# Reading a nanobody interface, one substitution at a time

The target is a T9SS type A sorting domain-containing protein from Chryseobacterium. Domains of this kind mark proteins for export through the type IX secretion system.

Target sequence: MKSGQKLNIAIKNAKRNLKAEIYDMTGQLLTAARGSVEEINKKVNDRMQNLKTGIYIISIYDEDTSLYQSKIIKE

The site combines a strand surface, with Y23, I57 and Q69, and a neighboring loop that runs through M25, T26, G27 and L29. It offers aromatic and greasy side chains beside exposed backbone.

The binder is a nanobody of 124 residues, numbered sequentially along the chain.

Starting design: QVQLQQSGGGLVQAGGSLRLSCAASGRTSSIKSVGWFRQAPGKEREFVGGIRLSINLLTYADSVRGRFTISRDDAKATVYLQMNSLKPEDTAVYYCATGTTGGSILSRDTYDIWGQGTQVTVSS

This is the structural model for those sequences.
Amino acid sequence: MKSGQKLNIAIKNAKRNLKAEIYDMTGQLLTAARGSVEEINKKVNDRMQNLKTGIYIISIYDEDTSLYQSKIIKE
Amino acid sequence: QVQLQQSGGGLVQAGGSLRLSCAASGRTSSIKSVGWFRQAPGKEREFVGGIRLSINLLTYADSVRGRFTISRDDAKATVYLQMNSLKPEDTAVYYCATGTTGGSILSRDTYDIWGQGTQVTVSS
Repeated sequence: MKSGQKLNIAIKNAKRNLKAEIYDMTGQLLTAARGSVEEINKKVNDRMQNLKTGIYIISIYDEDTSLYQSKIIKE
Repeated sequence: QVQLQQSGGGLVQAGGSLRLSCAASGRTSSIKSVGWFRQAPGKEREFVGGIRLSINLLTYADSVRGRFTISRDDAKATVYLQMNSLKPEDTAVYYCATGTTGGSILSRDTYDIWGQGTQVTVSS
């Protein structure tokens, strides 16, 4: 992910209580956020702006079900 | 509330292999990370490898990378440490540990429940 770029997390169905988690490569949980797709996109992007260069994992859940998981390279 | 039972250690010649098991019972759904540590006589307990279960993230100490592999069997609530190309310096008591927090899988502080330990001895 290049400096200044924003993630666009697109999940079907307007779920209102999703959980988003950001981990570093040591498995440390850096943030957890809940909300709609719009709210977690904002919160995830806000947090990513403050992270140092590195590799991170973003996971999105509906209750206990994983909907999205991706490695993100912050440059 | 979580109990850990280790098995699979023993004596093996250099170049050989062993598989360690760490079986969890009790409130196993609360477990978020599993770590493997080892302690040789006169040394401090050191990190070997670990897994963040929710994202299946595996991390290994440099000294074992490429030789040791962590795997899991969720149906049995068991995590394994496959140890290949064993060296005499791998001789130690091996501990599995579980944590319920989002802490780094490298850190001993992340883990609150520890297995009883399994001796691994590698002869030259």

Two of its loops do the work. In CDR2, R52 and I55 lie against Y23, I55 also reaches I57 and Q69, S54 hydrogen-bonds to Y23, and L57 covers M25 and I57. In CDR3, G102 pairs backbone to backbone with L29 and I105 does the same with T26, while S104 hydrogen-bonds to T26 and L106 rests on it.

Structures and outcomes alike are computed from models of the two proteins together; nothing here is measured. Each variant is compared with the working design, which changes only when a variant is predicted to beat it.

## 1. R52D

Quick sanity check on R52D, in CDR2: gain, loss, or wash?

Prediction: Loss, and a large one. The working design stays as it is.

In the working design, R52 lies against Y23 and G27 of the target, and its side chain hydrogen-bonds to the backbone of G27. With D52, the model no longer settles on a dependable placement, so there are no new contacts to read. A likely reason is charge: a long, positive side chain gives way to a short, negative one.

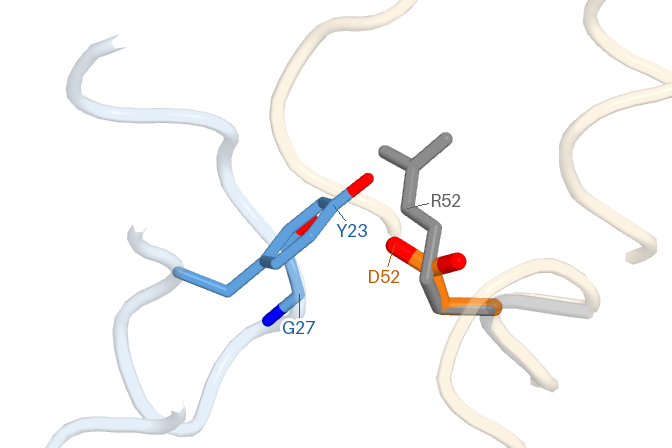
Close-up of R52D laid onto the earlier design's pose, with the old side chain in gray, the new one in orange and target residues Y23 and G27 in blue. In every panel, a dashed line is a polar contact in that particular model; the text goes by what most predictions agree on, which may be fewer bonds.

## 2. G103L with I105K

For my report I need a short answer, if you would be so kind: what is the expected effect of G103L and I105K, made together in CDR3, on binding?

Prediction: Expected to diminish binding, by a large margin. The working design is kept.

G103 makes only slight contact with G27 and Q28. I105 does more, sharing a backbone hydrogen bond with T26 and resting its side chain there. The double variant has no trustworthy modeled pose. Lysine puts a charge where a greasy side chain was, which may be part of the trouble, but the pair cannot say which substitution matters more.

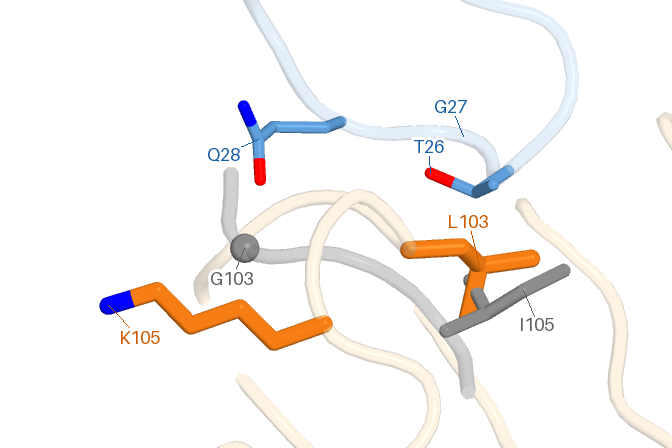
Close-up of G103L and I105K laid onto the earlier design's pose, with target residues T26, G27 and Q28.

## 3. R52H

Back to position 52: what's R52H likely to do to binding?

Prediction: Likely nothing. It is about level with the working design, which stays in place.

H52 still lies against Y23 and G27, but the arginine's hydrogen bond to the backbone of G27 is gone. Nearby, S54 loses its hydrogen bond to Y23, while L57 picks up contact with T26. Histidine probably serves because it keeps a ring to lay against Y23 without bringing in aspartate's negative charge.

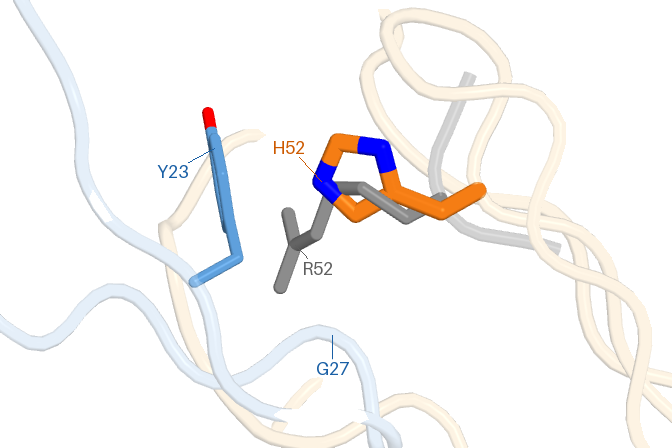
Close-up of R52H, with target residues Y23 and G27.

## 4. L57V with S104Y

Assess whether L57V in CDR2, combined with S104Y in CDR3, damages binding to the target.

Prediction: It does; binding suffers, and heavily. The working design does not change.

L57 covers M25 and I57, and S104 hydrogen-bonds to T26. Once both are replaced, the model gives no reliable pose. Size is a plausible culprit at either end, since valine is smaller than leucine and tyrosine is much larger than serine. The pair leaves open which of the two does the harm.

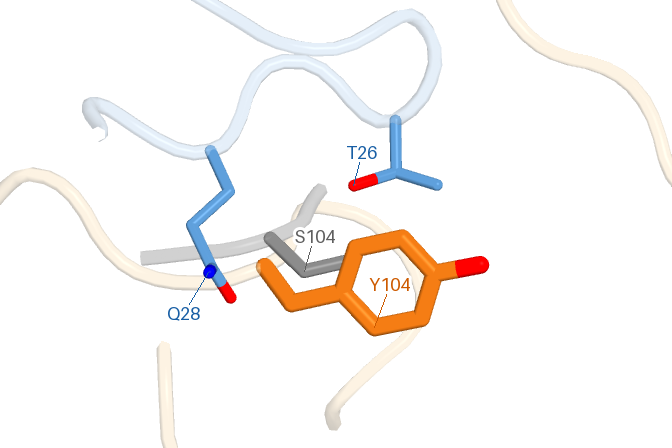
Close-up of S104Y laid onto the earlier design's pose, with target residues T26 and Q28.

## 5. L57F

True or false: relative to the working design, L57F, in CDR2, would favor binding to the target.

Prediction: True. This is a clear predicted improvement, and L57F is carried forward.

Where L57 touches M25 and I57, F57 covers those two and also T26 and G27. The cost is small: R52 no longer packs against G27. The broad, flat, greasy ring of phenylalanine probably suits this patch because it can cover more of it than leucine does.

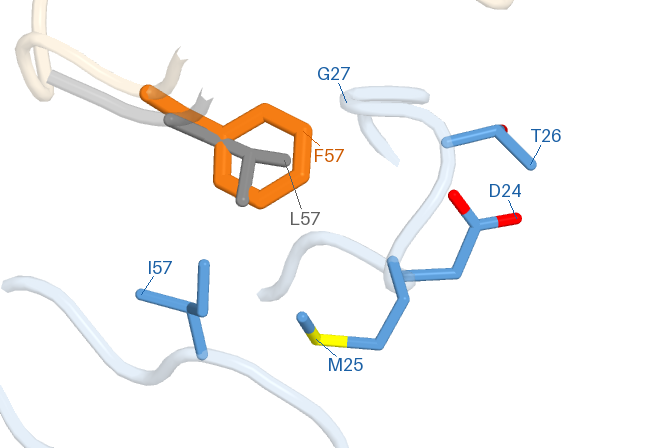
Close-up of L57F, with target residues D24, M25, T26, G27 and I57.

## 6. S104L

If the binder carried S104L, in CDR3, would its binding to the target get stronger?

Prediction: No, it would weaken instead, and by a lot. The working design, now with F57, stands.

S104 is a small residue that hydrogen-bonds to T26. With L104 there is no confident placement to examine. Leucine is bulkier, and its side chain cannot hydrogen-bond, so either the added size or the lost polarity could be to blame.

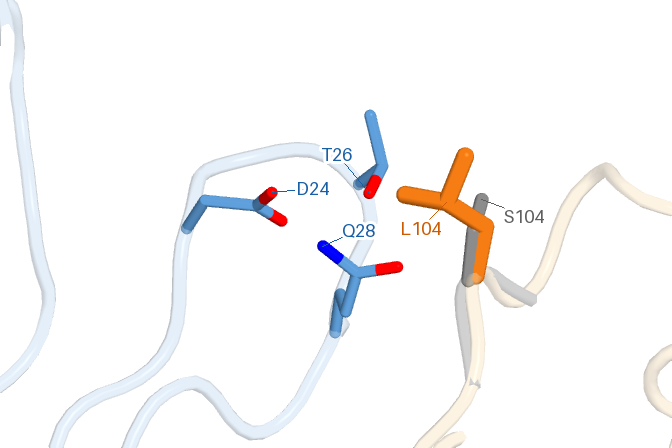
Close-up of S104L laid onto the earlier design's pose, with target residues D24, T26 and Q28.

## 7. I105L

Quick sanity check on I105L, in CDR3: gain, loss, or wash?

Prediction: Gain, and a clear one. I105L joins the working design.

I105 holds a backbone hydrogen bond with T26. L105 keeps that bond, and its side chain now packs on T26 and G27. Isoleucine and leucine are equally greasy and the same size, so the difference probably lies in shape: leucine's branch sits farther out along the side chain.

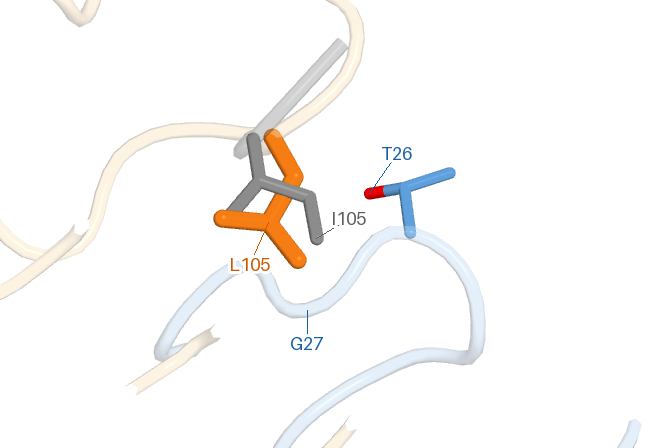
Close-up of I105L, with target residues T26 and G27.

## 8. S54R with G102S

For my report I need a short answer, if you would be so kind: what is the expected effect on binding of S54R in CDR2 together with G102S in CDR3?

Prediction: Expected to enhance binding, clearly. Both substitutions are carried forward.

S54 hydrogen-bonds to Y23 with its side chain and to Y61 with its backbone. R54 gives up both bonds and instead lays its longer side chain against Y61. S102 keeps the backbone pairing that G102 had with L29 and adds side-chain contact with the same residue. Each swap supplies extra side chain to touch the target, but the gain belongs to the pair, because neither is seen alone.

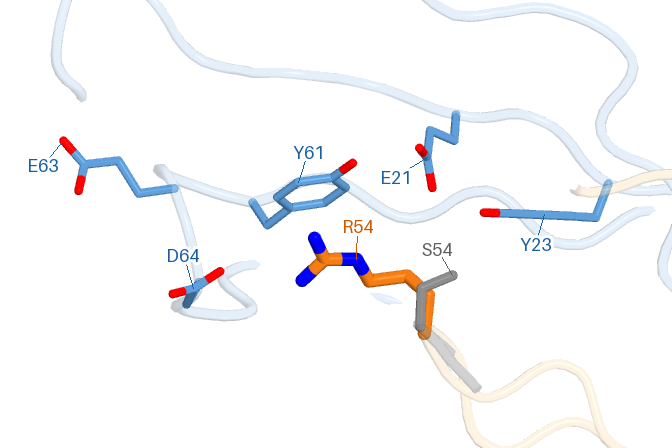
Close-up of S54R, with target residues E21, Y23, Y61, E63 and D64.

## 9. I55Q

Next door in CDR2, what's I55Q likely to do to binding?

Prediction: Likely diminish it, severely. The working design keeps I55.

I55 packs on Y23, I57 and Q69, and its backbone hydrogen-bonds to Q69. Q55 looks busy on paper: it keeps the backbone bond and the contact with Y23, and it adds hydrogen bonds to E21, Y23 and Y61. R54 also gains one to the backbone of E63. What disappears is the packing on I57 and Q69. The likely lesson is that new polar bonds do not repay the loss of a greasy side chain here.

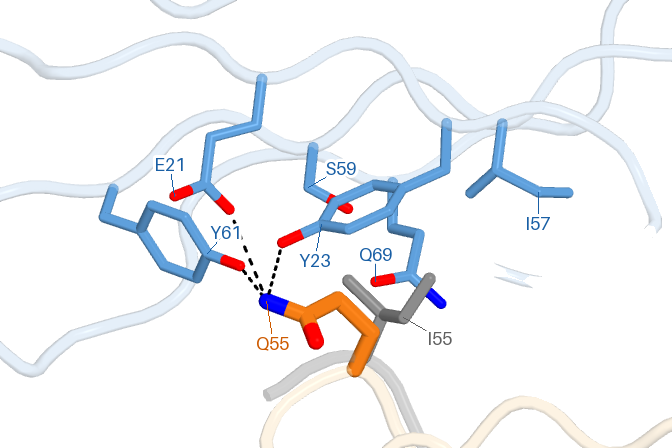
Close-up of I55Q, with target residues E21, Y23, I57, S59, Y61 and Q69.

## 10. I55H

Assess whether I55H damages binding to the target.

Prediction: It does; binding suffers, again by a large margin. I55 stays.

This time the contacts don't explain the result. H55 packs on Y23, I57 and Q69 and keeps the backbone hydrogen bond to Q69, just as I55 does. One possible reason is that histidine is more polar than isoleucine, and so a poorer fit for a greasy spot even when it touches the same neighbors.

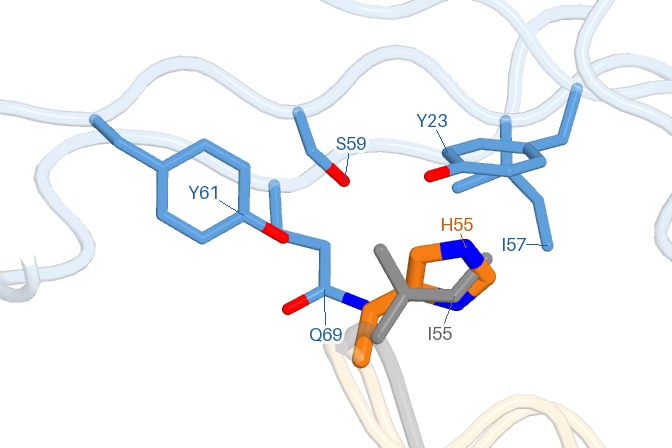
Close-up of I55H, with target residues Y23, I57, S59, Y61 and Q69.

## 11. G103N

True or false: relative to the working design, G103N, in CDR3, would favor binding to the target.

Prediction: False; binding would be unaffected. The working design is left alone.

G103 has only a light touch on G27 and Q28, and N103 has the same. Asparagine adds a modest polar side chain without adding meaningful contact, so there is little here to shift the prediction in either direction.

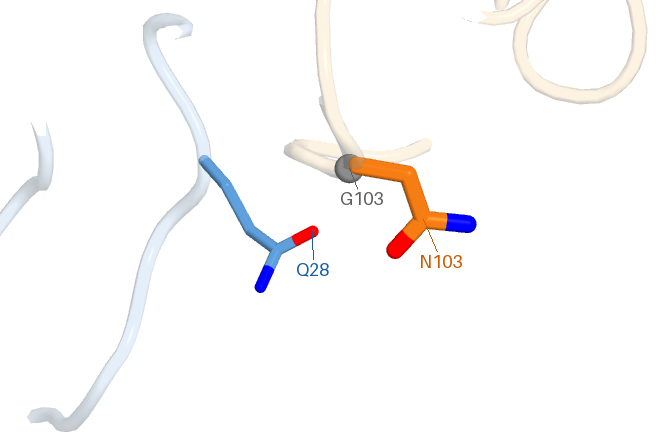
Close-up of G103N, with target residue Q28.

## 12. R54M

If the binder carried R54M, in CDR2, would its binding to the target get stronger?

Prediction: No, it would weaken instead. The loss is plain, though not among the largest, and R54 is retained.

R54 packs on Y61, and so does M54, so the listed contacts do not separate them. Charge might. Methionine is also long and flexible but carries no positive charge, and the target has acidic residues, E63 and D64, close to Y61 in its sequence.

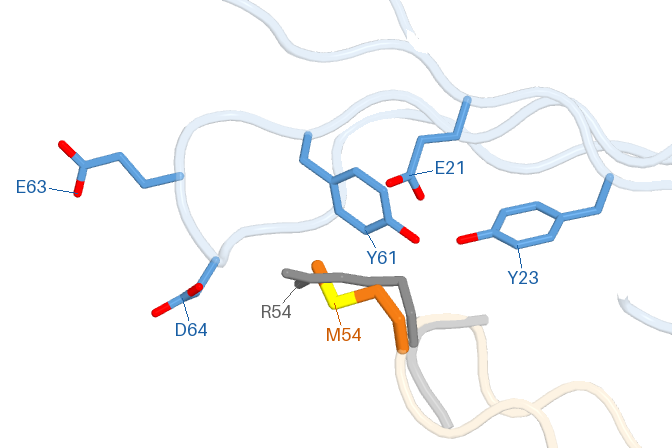
Close-up of R54M, with target residues E21, Y23, Y61, E63 and D64.

## 13. R52F with T59Y

Quick sanity check on R52F and T59Y, both in CDR2: gain, loss, or wash?

Prediction: Loss, and a large one. Neither substitution is adopted.

R52 packs on Y23 and hydrogen-bonds to the backbone of G27, while T59 only grazes M25. With both replaced, the modeled pose cannot be relied on. Two bulky aromatic rings arriving together may crowd the loop, but which one matters is unresolved.

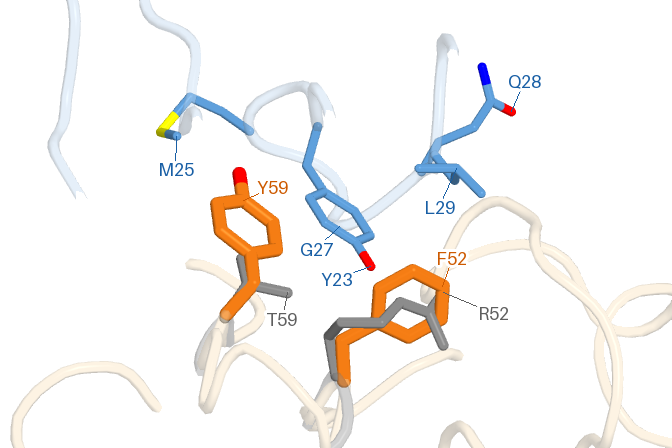
Close-up of R52F and T59Y laid onto the earlier design's pose, with target residues Y23, M25, G27, Q28 and L29.

## 14. L105P

For my report I need a short answer, if you would be so kind: what is the expected effect of L105P, in CDR3, on binding?

Prediction: Expected to diminish binding, plainly. L105 remains.

L105 pairs with T26 through its backbone and packs on T26 and G27. P105 keeps only the contact with G27. Its neighbors partly compensate: S104 packs on T26 and hydrogen-bonds to its backbone, and R54 does the latter with E63. That does not appear to be enough. Proline is a poor partner for backbone hydrogen bonding, which probably accounts for the lost pairing.

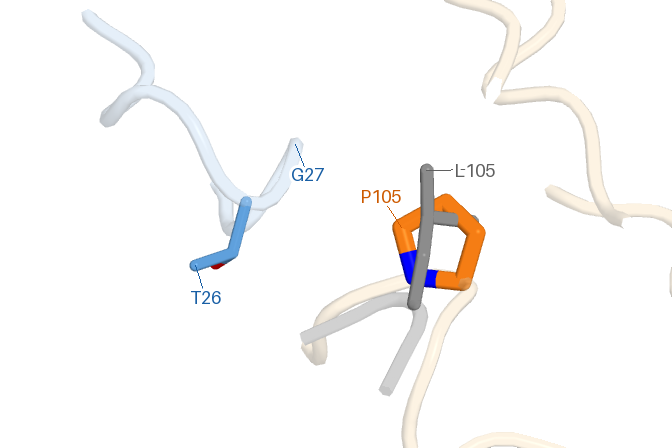
Close-up of L105P, with target residues T26 and G27.

## 15. R54I with I55Y

Two neighbors in CDR2 change at once: what's R54I with I55Y likely to do to binding?

Prediction: Likely diminish it, by a large margin. The working design holds.

R54 packs on Y61. I55 packs on Y23, I57 and Q69 and hydrogen-bonds to Q69 through its backbone. The double variant yields no pose worth reading. It removes a positive charge and also puts a large ring in place of a compact greasy side chain; either could contribute, and the pair does not divide the blame.

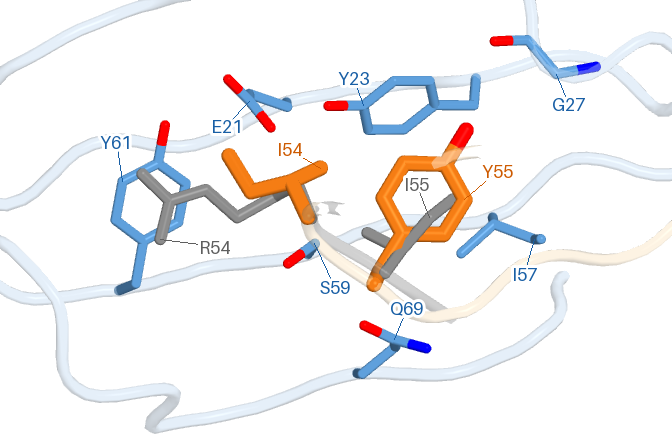
Close-up of R54I and I55Y laid onto the earlier design's pose, with target residues E21, Y23, G27, I57, S59, Y61 and Q69.

## 16. F57Y with G103Q

Assess whether F57Y in CDR2, together with G103Q in CDR3, damages binding to the target.

Prediction: It doesn't; binding is stable. With no gain to collect, the working design is unchanged.

F57 packs on M25, T26, G27 and I57. Y57 lets go of T26, holds the other three and adds a hydrogen bond to the backbone of M25. Q103 touches G27 and Q28 as faintly as G103 does. Tyrosine is nearly the same size and shape as phenylalanine, which probably helps it stand in.

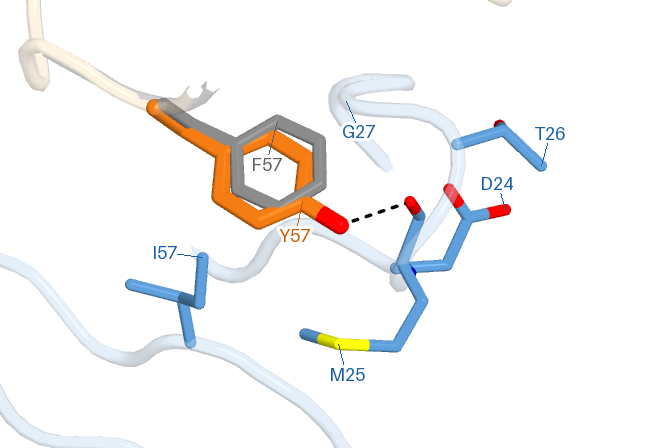
Close-up of F57Y, with target residues D24, M25, T26, G27 and I57.

## 17. F57W

True or false: relative to the working design, F57W would favor binding to the target.

Prediction: False; binding would be unaffected. F57 stays.

W57 keeps its packing on M25 and I57, gives up T26 and G27, and reaches K71 instead. It also hydrogen-bonds to the backbone of M25, and R52 regains contact with G27. Gains and losses seem to cancel, which suggests that a larger aromatic ring is tolerated here but brings no further advantage.

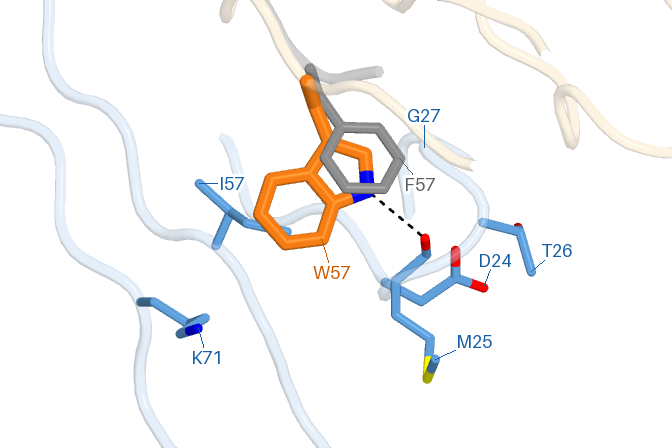
Close-up of F57W, with target residues D24, M25, T26, G27, I57 and K71.

## 18. L105F

If the binder carried L105F, in CDR3, would its binding to the target get stronger?

Prediction: No, it would weaken instead, by a large margin. L105 is kept.

F105 shows the same contacts as L105: the backbone pairing with T26, and packing on T26 and G27. The visible change is next door, where L106 loses its contact with T26. That alone hardly explains so large a drop. Phenylalanine's greater bulk may be disturbing the fit.

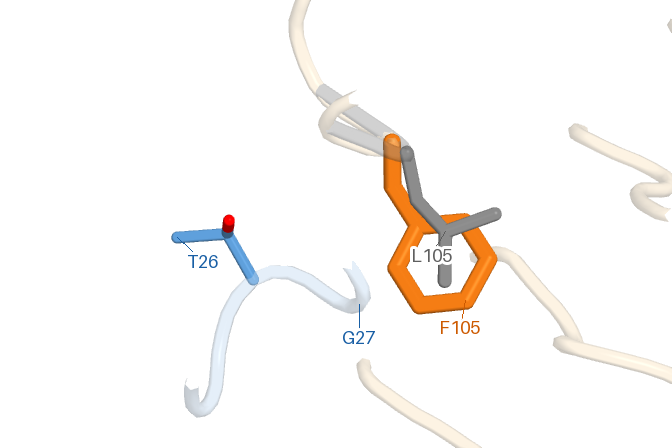
Close-up of L105F, with target residues T26 and G27.

## The overall best design

The best design carries S54R, L57F, G102S and I105L, and is predicted to bind far better than the starting design.

Final design: QVQLQQSGGGLVQAGGSLRLSCAASGRTSSIKSVGWFRQAPGKEREFVGGIRLRINFLTYADSVRGRFTISRDDAKATVYLQMNSLKPEDTAVYYCATGTTSGSLLSRDTYDIWGQGTQVTVSS

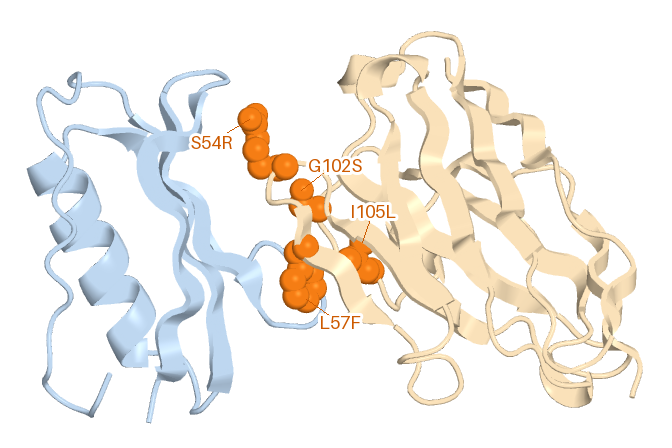
The whole final complex, with the target in pale blue, the binder in pale orange and the side chains that differ from the start shown as orange spheres.

## What this target wants from a binder

Start with the greasy center. The predictions favor isoleucine at position 55, against Y23, I57 and Q69. Glutamine and histidine each cost a great deal there, and tyrosine fails in company with R54I. Contact alone is not a sufficient guide, since histidine touches everything isoleucine does.

Position 57 wants a broad aromatic side chain over M25 and I57. Phenylalanine improves on leucine, tryptophan matches phenylalanine, and tyrosine does too when paired with G103Q. Valine looks unpromising, but it is seen only beside S104Y.

Position 105 wants leucine, with its backbone paired to T26 and its side chain on T26 and G27. Proline and phenylalanine are both predicted to hurt; lysine is suspect, though tested only with G103L. Next to it, position 104 favors a small serine that hydrogen-bonds to T26. Leucine does badly there, and tyrosine fares no better in its pairing with L57V.

At position 52, arginine and histidine are about equally acceptable, while aspartate is best avoided. Phenylalanine is doubtful, having been tried only with T59Y. At position 54, arginine against Y61 is preferred to methionine, which hints that positive charge helps. Serine at position 102 keeps the backbone pairing with L29 and adds contact, but its own share of the gain is unknown because it arrives with S54R. Position 103 is quiet: asparagine changes nothing, nor does glutamine alongside F57Y.

In short, the predictions favor greasy side chains of the right size at 55, 57 and 105, a small polar one at 104, and a positive one at 54. They warn against trading the greasy center for extra hydrogen bonds, and against adding bulk in CDR3 where it meets T26.